# Design review of a minibinder against DsrE

The target is the bacterial sulfur reduction protein DsrE.

Target sequence: MNKFLYVLSKGFEKSGGATRAMQFAALTAEAGHDTEAFLIDDAIHWAQWGMAEGIRASTGEHMKELLDKLVELKAPIHVCKACADKRLVGPDDLVNGTVLSGAPVLVKMMTDPEYKVFTF

Its binding site combines loops and helical segments, offering nonpolar side chains, exposed backbone and several acidic groups. The binder is a 69-residue minibinder that meets this surface with two helices.

Starting binder sequence: MTPEQRKDLRIYLRFLRRVLQLARGYAAKGNTEVVQILKNSVIVYGAKLEAKGIRDPEARRLTEMIFNQ

Predicted starting complex, target first:
């Protein structure tokens, strides 16, 4: 049984691509697959309260709603701890249903043959 | 203000400070599309705080600075 890992690095300057990547993660989870998202670099802001509210793709997809769907489906959303620390984003700043995770967690998933890993 | 409202305000102020930093950076690059996305987030999140009756002079000051970007 395959697990799907979506590693997202795109922040606001590539918000369209970031929204599309989040949509793919949500669709994968909705299809019943074990799905996880791992936010790194500037993408950690998508998990910060308020940040995803103002972004909607031209095709109607809303970043906040996509994040909420993943949480509803219990698809883990990992936020890079080092990236958050660098950006002064603490646990209280992150939306419910997310978890701060270190690089060893990401590498363990990336090297596990049960994971199909996609980077965006 | 209740302890819960004070926590909500603290989180909101940290959000506003981050938005201001980001908006200044993107405005300096001429990326008006991203600046507008950031302003939209402030409008939506700010409305949620207003609905809870949370108002704060520093939040208003930061919001004004963001919208001047």
């Amino acid at each position: 049984m395959n697990k799907f890992l979506y590693v997202l690095s795109k922040g606001f300057e590539k918000s369209g691509g970031a929204t599309r990547a989040m949509q793919f993660a949500a669709l994968t989870a909705e299809a019943g697959h074990d799905t996880e998202a791992f936010l790194i670099d500037d993408a950690i802001h998508w998990a910060q309260w308020g940040m995803a509210e103002g972004i909607r793709a031209s095709t109607g997809e809303h970043m906040k709603e996509l994040l909420d769907k993943l949480v509803e489906l219990k698809a883990p959303i990992h936020v890079c701890k080092a990236c958050a620390d660098k950006r002064l984003v603490g646990p209280d700043d992150l939306v419910n249903g997310t978890v701060l995770s270190g690089a060893p967690v990401l590498v363990k998933m990336m090297t596990d043959p049960e994971y199909k890993v996609f980077t965006f | 203000m209740t302890p819960e409202q004070r926590k909500d305000l603290r989180i909101y102020l940290r959000f506003l400070r981050r938005v201001l930093q980001l908006a200044r950076g993107y405005a300096a690059k001429g990326n008006t599309e991203v600046v507008q996305i950031l302003k939209n987030s402030v409008i939506v999140y700010g409305a949620k705080l207003e609905a809870k009756g949370i108002r704060d002079p520093e939040a208003r000051r930061l919001t004004e600075m963001i919208f001047n970007q």

Binder helix 1 runs from the target's D92 and D93, across W49 and M51, to F12 and E13. Helix 2 returns from target F12 along the stretch between W49 and I55. Nothing here is measured: every structure and outcome is a prediction. Each variant is made from, and compared with, the best design so far, called the parent.

1. Introduced into the binder, R14K and V34W give a predicted affinity that is severely compromised. Lysine 14 in helix 1 keeps the salt bridge to target D93. In helix 2, valine 34 rests against target F12 and E13, whereas tryptophan lies against S15 and I55. Binder I37 loses target F12, binder N40 loses target G54, and binder S41 loses its hydrogen bond to the target's M51 backbone. The bulky ring may displace helix 2, although the swaps are not separated here. Neither is kept.

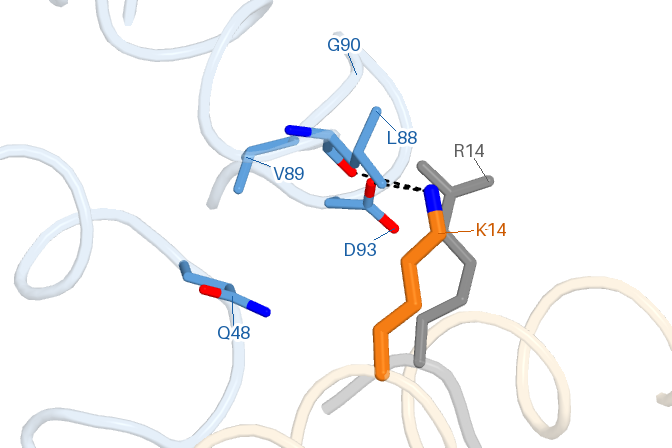
R14K near target Q48, L88, V89 and D93, with the old side chain gray, the new one orange and target residues blue. Dashes in these pictures mark polar contacts in a single prediction; some don't hold up in repeat predictions, and the text doesn't count them.

2. The R18H and Y26F variant's affinity is estimated to be higher than the parent's. In helix 1, arginine 18 contacts target H45, M51 and R87 and hydrogen-bonds to the R87 backbone; histidine instead bonds to target Q48. Phenylalanine 26 retains tyrosine's contact with target E13 and adds F12, a suitable neighbor for a nonpolar ring. Either swap could supply the gain, and both are carried forward.

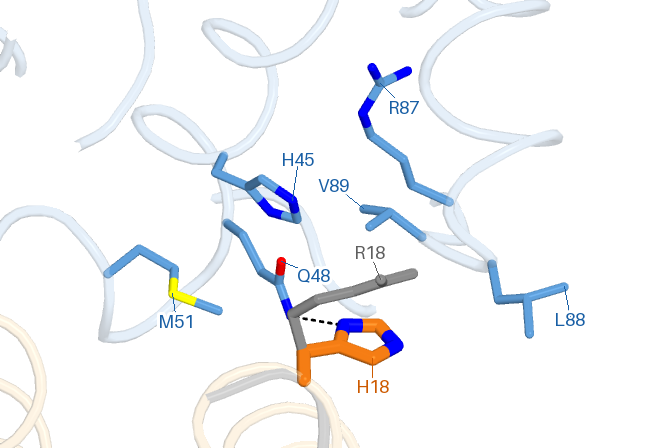
R18H with target H45, Q48, M51 and R87.

3. Relative to the parent, L22M and L38K are predicted to strongly disfavor complex formation. Methionine 22 in helix 1 keeps leucine's contact with target F12 but loses M51. In helix 2, lysine 38 gives up target F12 and hydrogen-bonds to the backbone of G50, M51 and E53. The binder shifts, shedding the same I37, N40 and S41 contacts as in variant 1. The new bonds may not repay the cost of placing a charge in a nonpolar position. The parent stands.

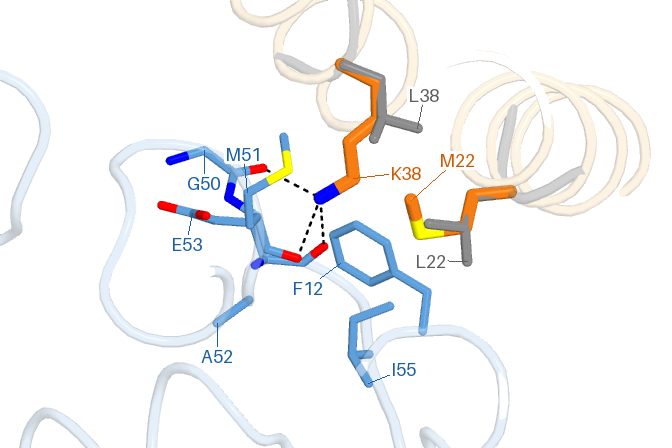
L38K and L22M with target F12, G50, M51 and E53, the old binder overlaid on the new pose.

4. Together, F26R and L38V give a computed affinity that is greatly reduced. In the parent, F26 in helix 1 and L38 in helix 2 both touch target F12, and F26 also meets target E13. The variant cannot be placed reliably, so its contacts are unknown. Losing nonpolar cover around F12 is a plausible cause, and both swaps are dropped.

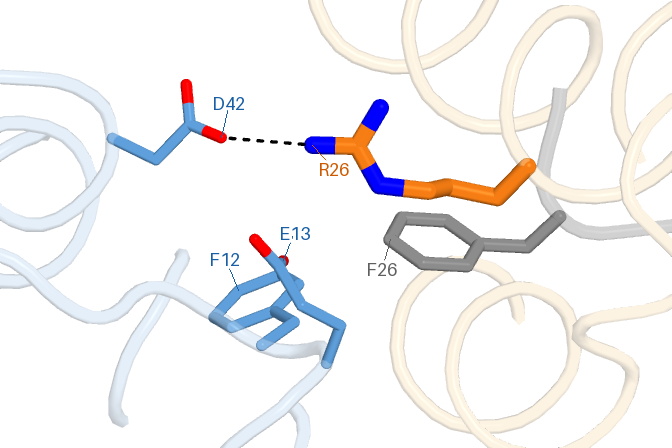
F26R with target F12, E13 and D42.

5. The F15G and L22F variant's affinity is estimated to be far below the parent's. Both positions lie in helix 1. Phenylalanine 15 covers target G50 and M51, while glycine only grazes M51 and generally makes helices less stable. The new ring at 22 keeps target M51 but trades F12 for H45. Binder K7 loses target D92 and binder F26 loses target F12, and gains elsewhere apparently fail to compensate. Neither swap is retained.

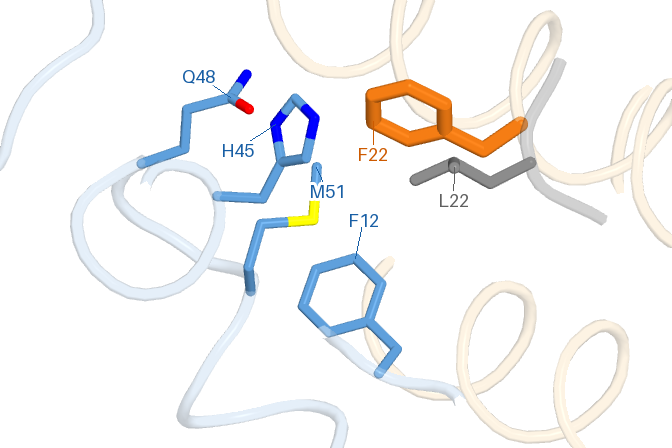
L22F with target F12, H45, Q48 and M51.

6. Relative to the parent, F15L seems to disfavor complex formation in the model. Leucine still reaches target G50 and M51, but binder S41 loses its hydrogen bond to the G50 backbone. A broad aromatic face probably fits this patch better than a smaller side chain, consistent with the glycine variant. F15 stays.

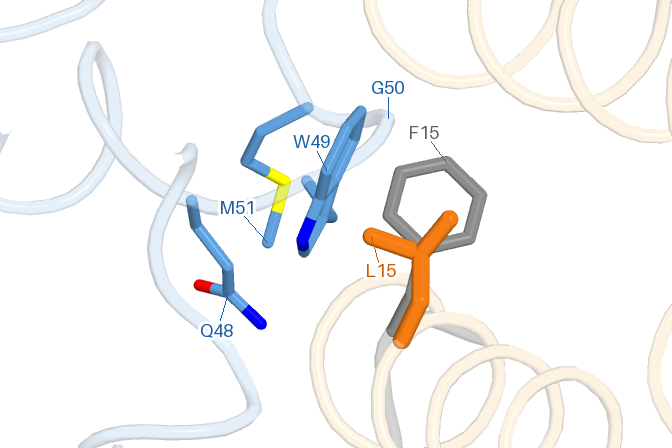
F15L with target W49, G50 and M51.

7. Introduced into helix 1, K7R gives a predicted affinity that is conserved. Arginine loses lysine's close packing against target D92 but preserves the salt bridge, suggesting that either positive side chain serves. The parent keeps K7.

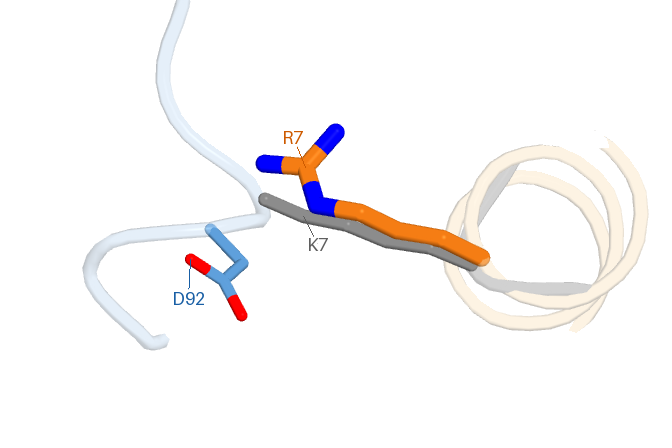
K7R with target D92.

8. The I11K variant's affinity is estimated to be close to the parent's. Isoleucine in helix 1 touches target W49 and D92; lysine keeps only W49, perhaps through its hydrocarbon stem. Binder K7 loses its salt bridge to D92, while binder H18 gains a hydrogen bond to the target's L88 backbone. These and other small rearrangements may cancel out. The swap is not adopted.

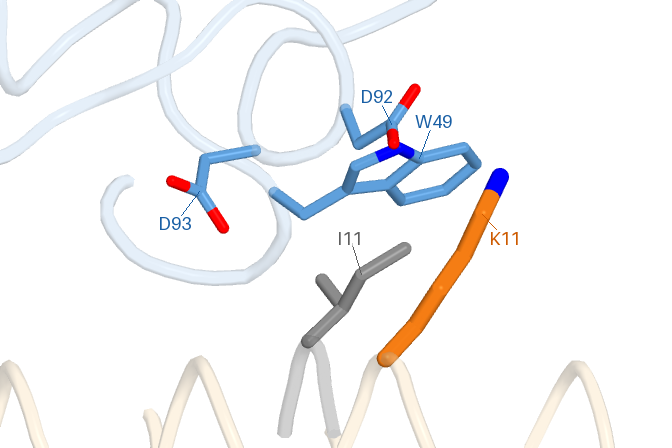
I11K with target W49, D92 and D93.

9. Relative to the parent, V34A is predicted to favor complex formation. Alanine touches target F12 as valine does. Binder N40 gains a hydrogen bond to the target's G54 backbone, and binder L22 exchanges target F12 for H45. A small side chain may let helix 2 settle more comfortably, which also fits the tryptophan result. This variant becomes the parent.

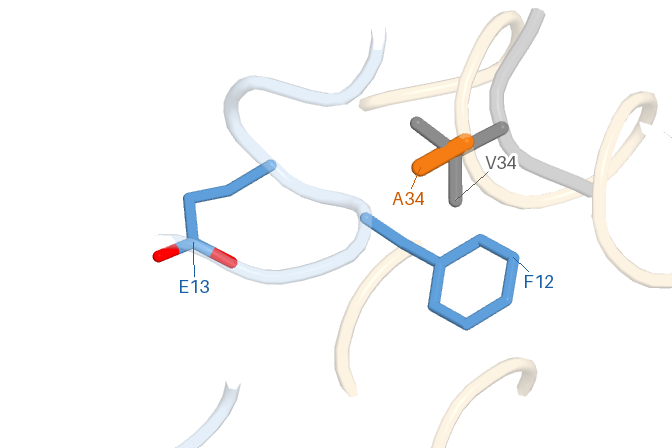
V34A with target F12 and E13.

10. Placed in helix 2, I37D gives a modelled affinity that is improved. Aspartate preserves isoleucine's contacts with target F12 and I55 and adds a hydrogen bond to S15. Binder Y45 and K48 come to rest against target E53, although binder N40 and S41 lose their backbone bonds to target G54 and G50, respectively. Giving target S15 a polar partner plausibly explains the gain. D37 is carried forward.

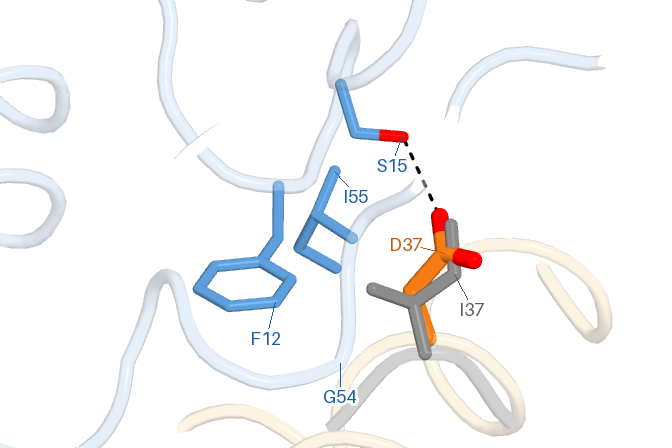
I37D with target F12, S15, G54 and I55.

11. The R14Y and F26R variant's affinity is estimated to be much lower than the parent's. Tyrosine removes the charge that pairs with target D93, and arginine replaces the ring beside target F12 and E13. No dependable bound arrangement emerges to explain the result. F26R also appears in variant 4, making it suspect, but it is never tested alone. The parent is unchanged.

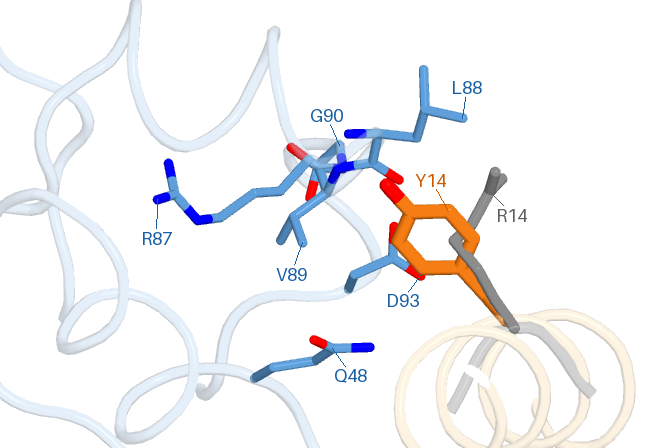
R14Y with target R87, L88, V89 and D93, the variant overlaid on the earlier design's pose.

12. Compared with the parent, Y45H is predicted to strongly disfavor complex formation. This helix 2 histidine retains tyrosine's contacts with target W49, G50 and E53 and adds a hydrogen bond to E53. However, binder K48 loses both its packing and its salt bridge there. Histidine may compete for the glutamate or fill the space less well, and new contacts from binder Y12 and F15 to target W49 do not rescue it. Y45 stays.

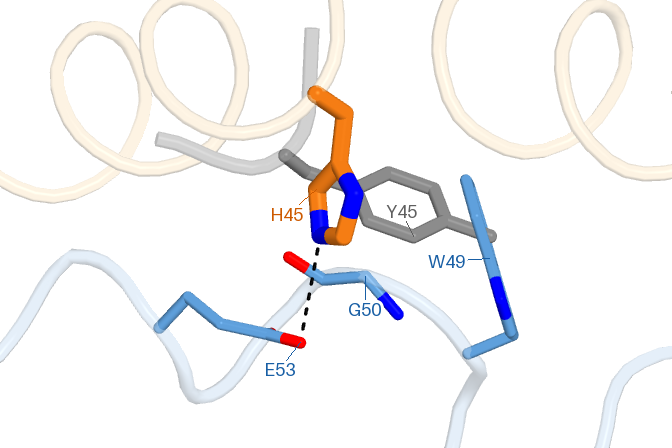
Y45H with target W49, G50 and E53.

13. Introduced into helix 1, L13K leaves the computed affinity about the same. Neither side chain makes lasting contact with the target, which probably explains the tolerance. The parent keeps leucine.

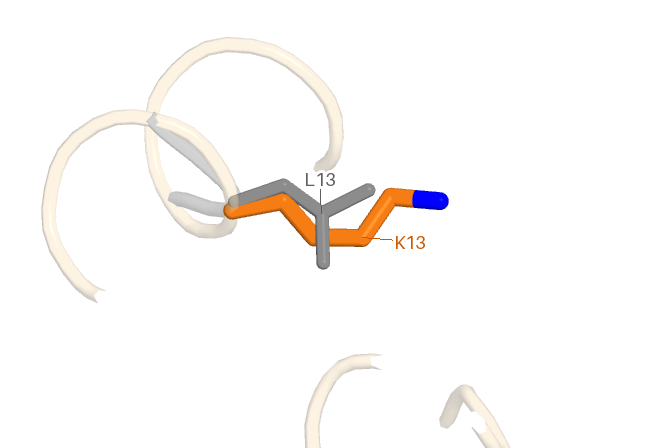
L13K, with no target residue near enough to be drawn.

14. The R14K variant's affinity is estimated to be near the parent's. Lysine maintains the packing and salt bridge with target D93 and adds a hydrogen bond to the L88 backbone, while binder H18 loses target V89. This points to V34W as the likely liability in variant 1, though the parent differs. R14 is retained.

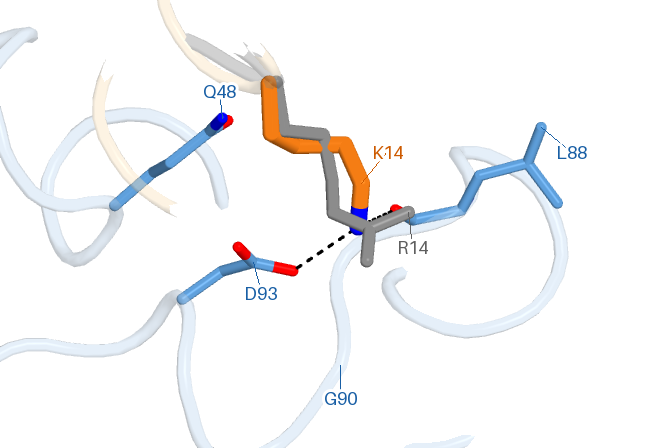
R14K with target Q48, L88, G90 and D93.

15. Relative to the parent, R10E and Y45F seem to leave modelled complex formation unaffected. Position 10 in helix 1 has no persistent target contact with either charge. Phenylalanine 45 keeps tyrosine's contacts with target W49, G50 and E53. Taken with the histidine result, this suggests that the six-membered ring matters more than the hydroxyl. Neither swap is adopted.

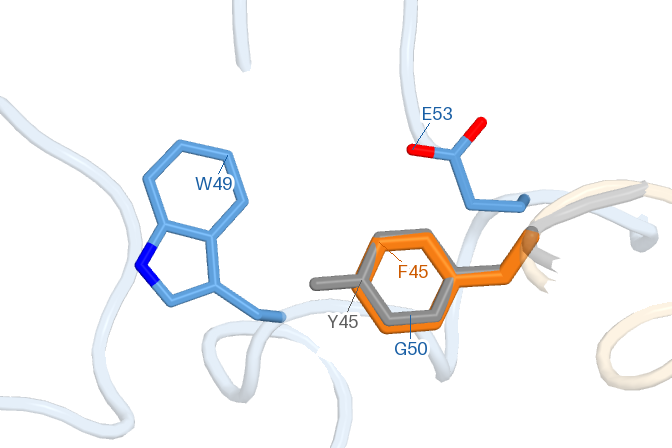
Y45F with target W49, G50 and E53.

16. In the loop between the binding helices, N31R gives a predicted affinity that is conserved. Both side chains merely brush target E13, and binder A34 loses contact with target F12. The added charge forms no salt bridge despite the nearby acid. N31 stays.

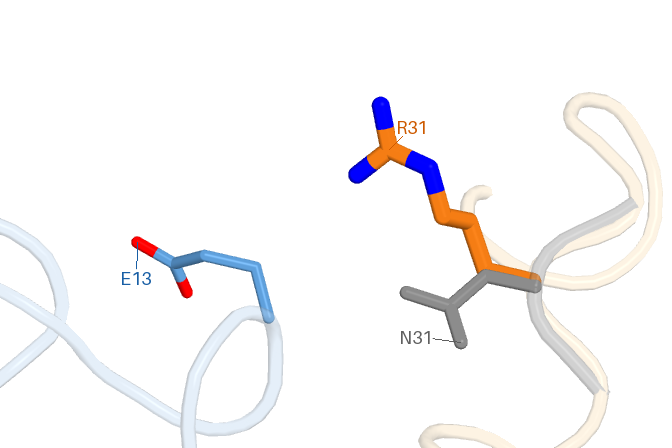
N31R with target E13.

17. The N40D variant's affinity is estimated to be similar to the parent's. Asparagine and aspartate in helix 2 both lie against target G54, so their shared shape may matter more than their charge. The swap is not kept.

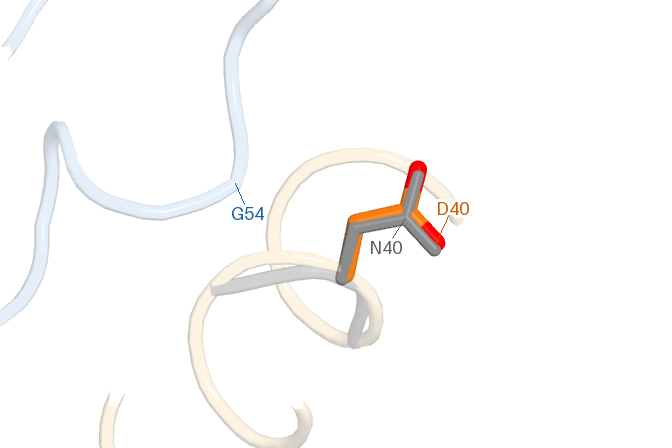
N40D with target G54.

18. Relative to the parent, H18R is predicted to leave complex formation essentially unaffected. Histidine's bond to target Q48 and contact with V89 give way to arginine's contacts with target H45, M51 and R87, including the R87 backbone bond. Binder A34 loses target F12. The two arrangements appear comparable, suggesting that Y26F supplies the gain in variant 2, although the background has since changed. H18 stays.

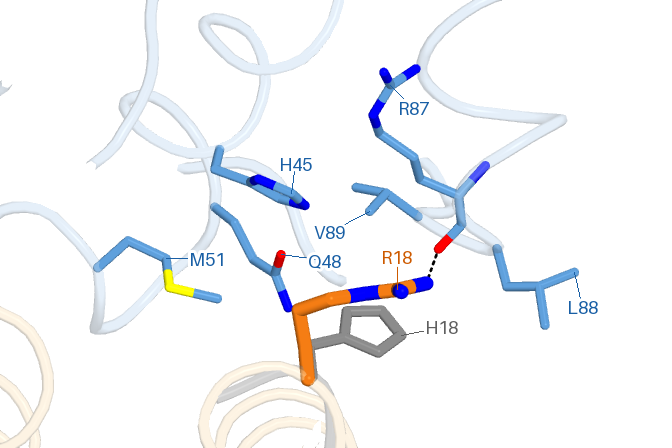
H18R with target H45, Q48, M51, R87 and V89.

The best design overall carries R18H, Y26F, V34A and I37D. It is predicted to bind far better than the start, with a confidently modelled interface.

Final binder sequence: MTPEQRKDLRIYLRFLRHVLQLARGFAAKGNTEAVQDLKNSVIVYGAKLEAKGIRDPEARRLTEMIFNQ

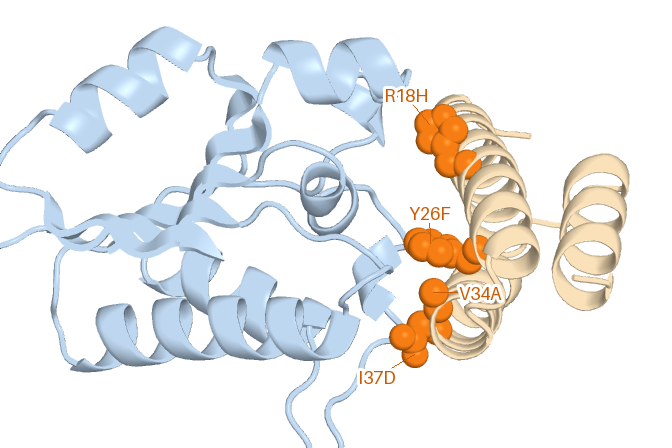
The whole final complex, with the target pale blue, the binder pale orange and side chains that differ from the start as orange spheres.

Around target F12, the predictions favor nonpolar cover from binder F26 and L38, a small residue at 34, and an aspartate at 37 that reaches target S15. Along the target's W49 to G54 stretch, they favor phenylalanine at binder position 15 and tyrosine or phenylalanine at 45, with binder S41 bonding to the target backbone. Positive side chains at binder positions 7, 14 and 48 pair with target D92, D93 and E53, respectively. Lysine or arginine serves at 7 and 14, and histidine or arginine at 18.

The clearest binder swaps to avoid are F15L and Y45H, each predicted to weaken binding on its own. F15G, L22M, L22F, F26R, V34W, L38K, L38V and R14Y also warrant caution, though the evidence against them comes only from paired swaps. An added hydrogen bond is no guarantee of a predicted gain, particularly when existing packing or a salt bridge is lost with it.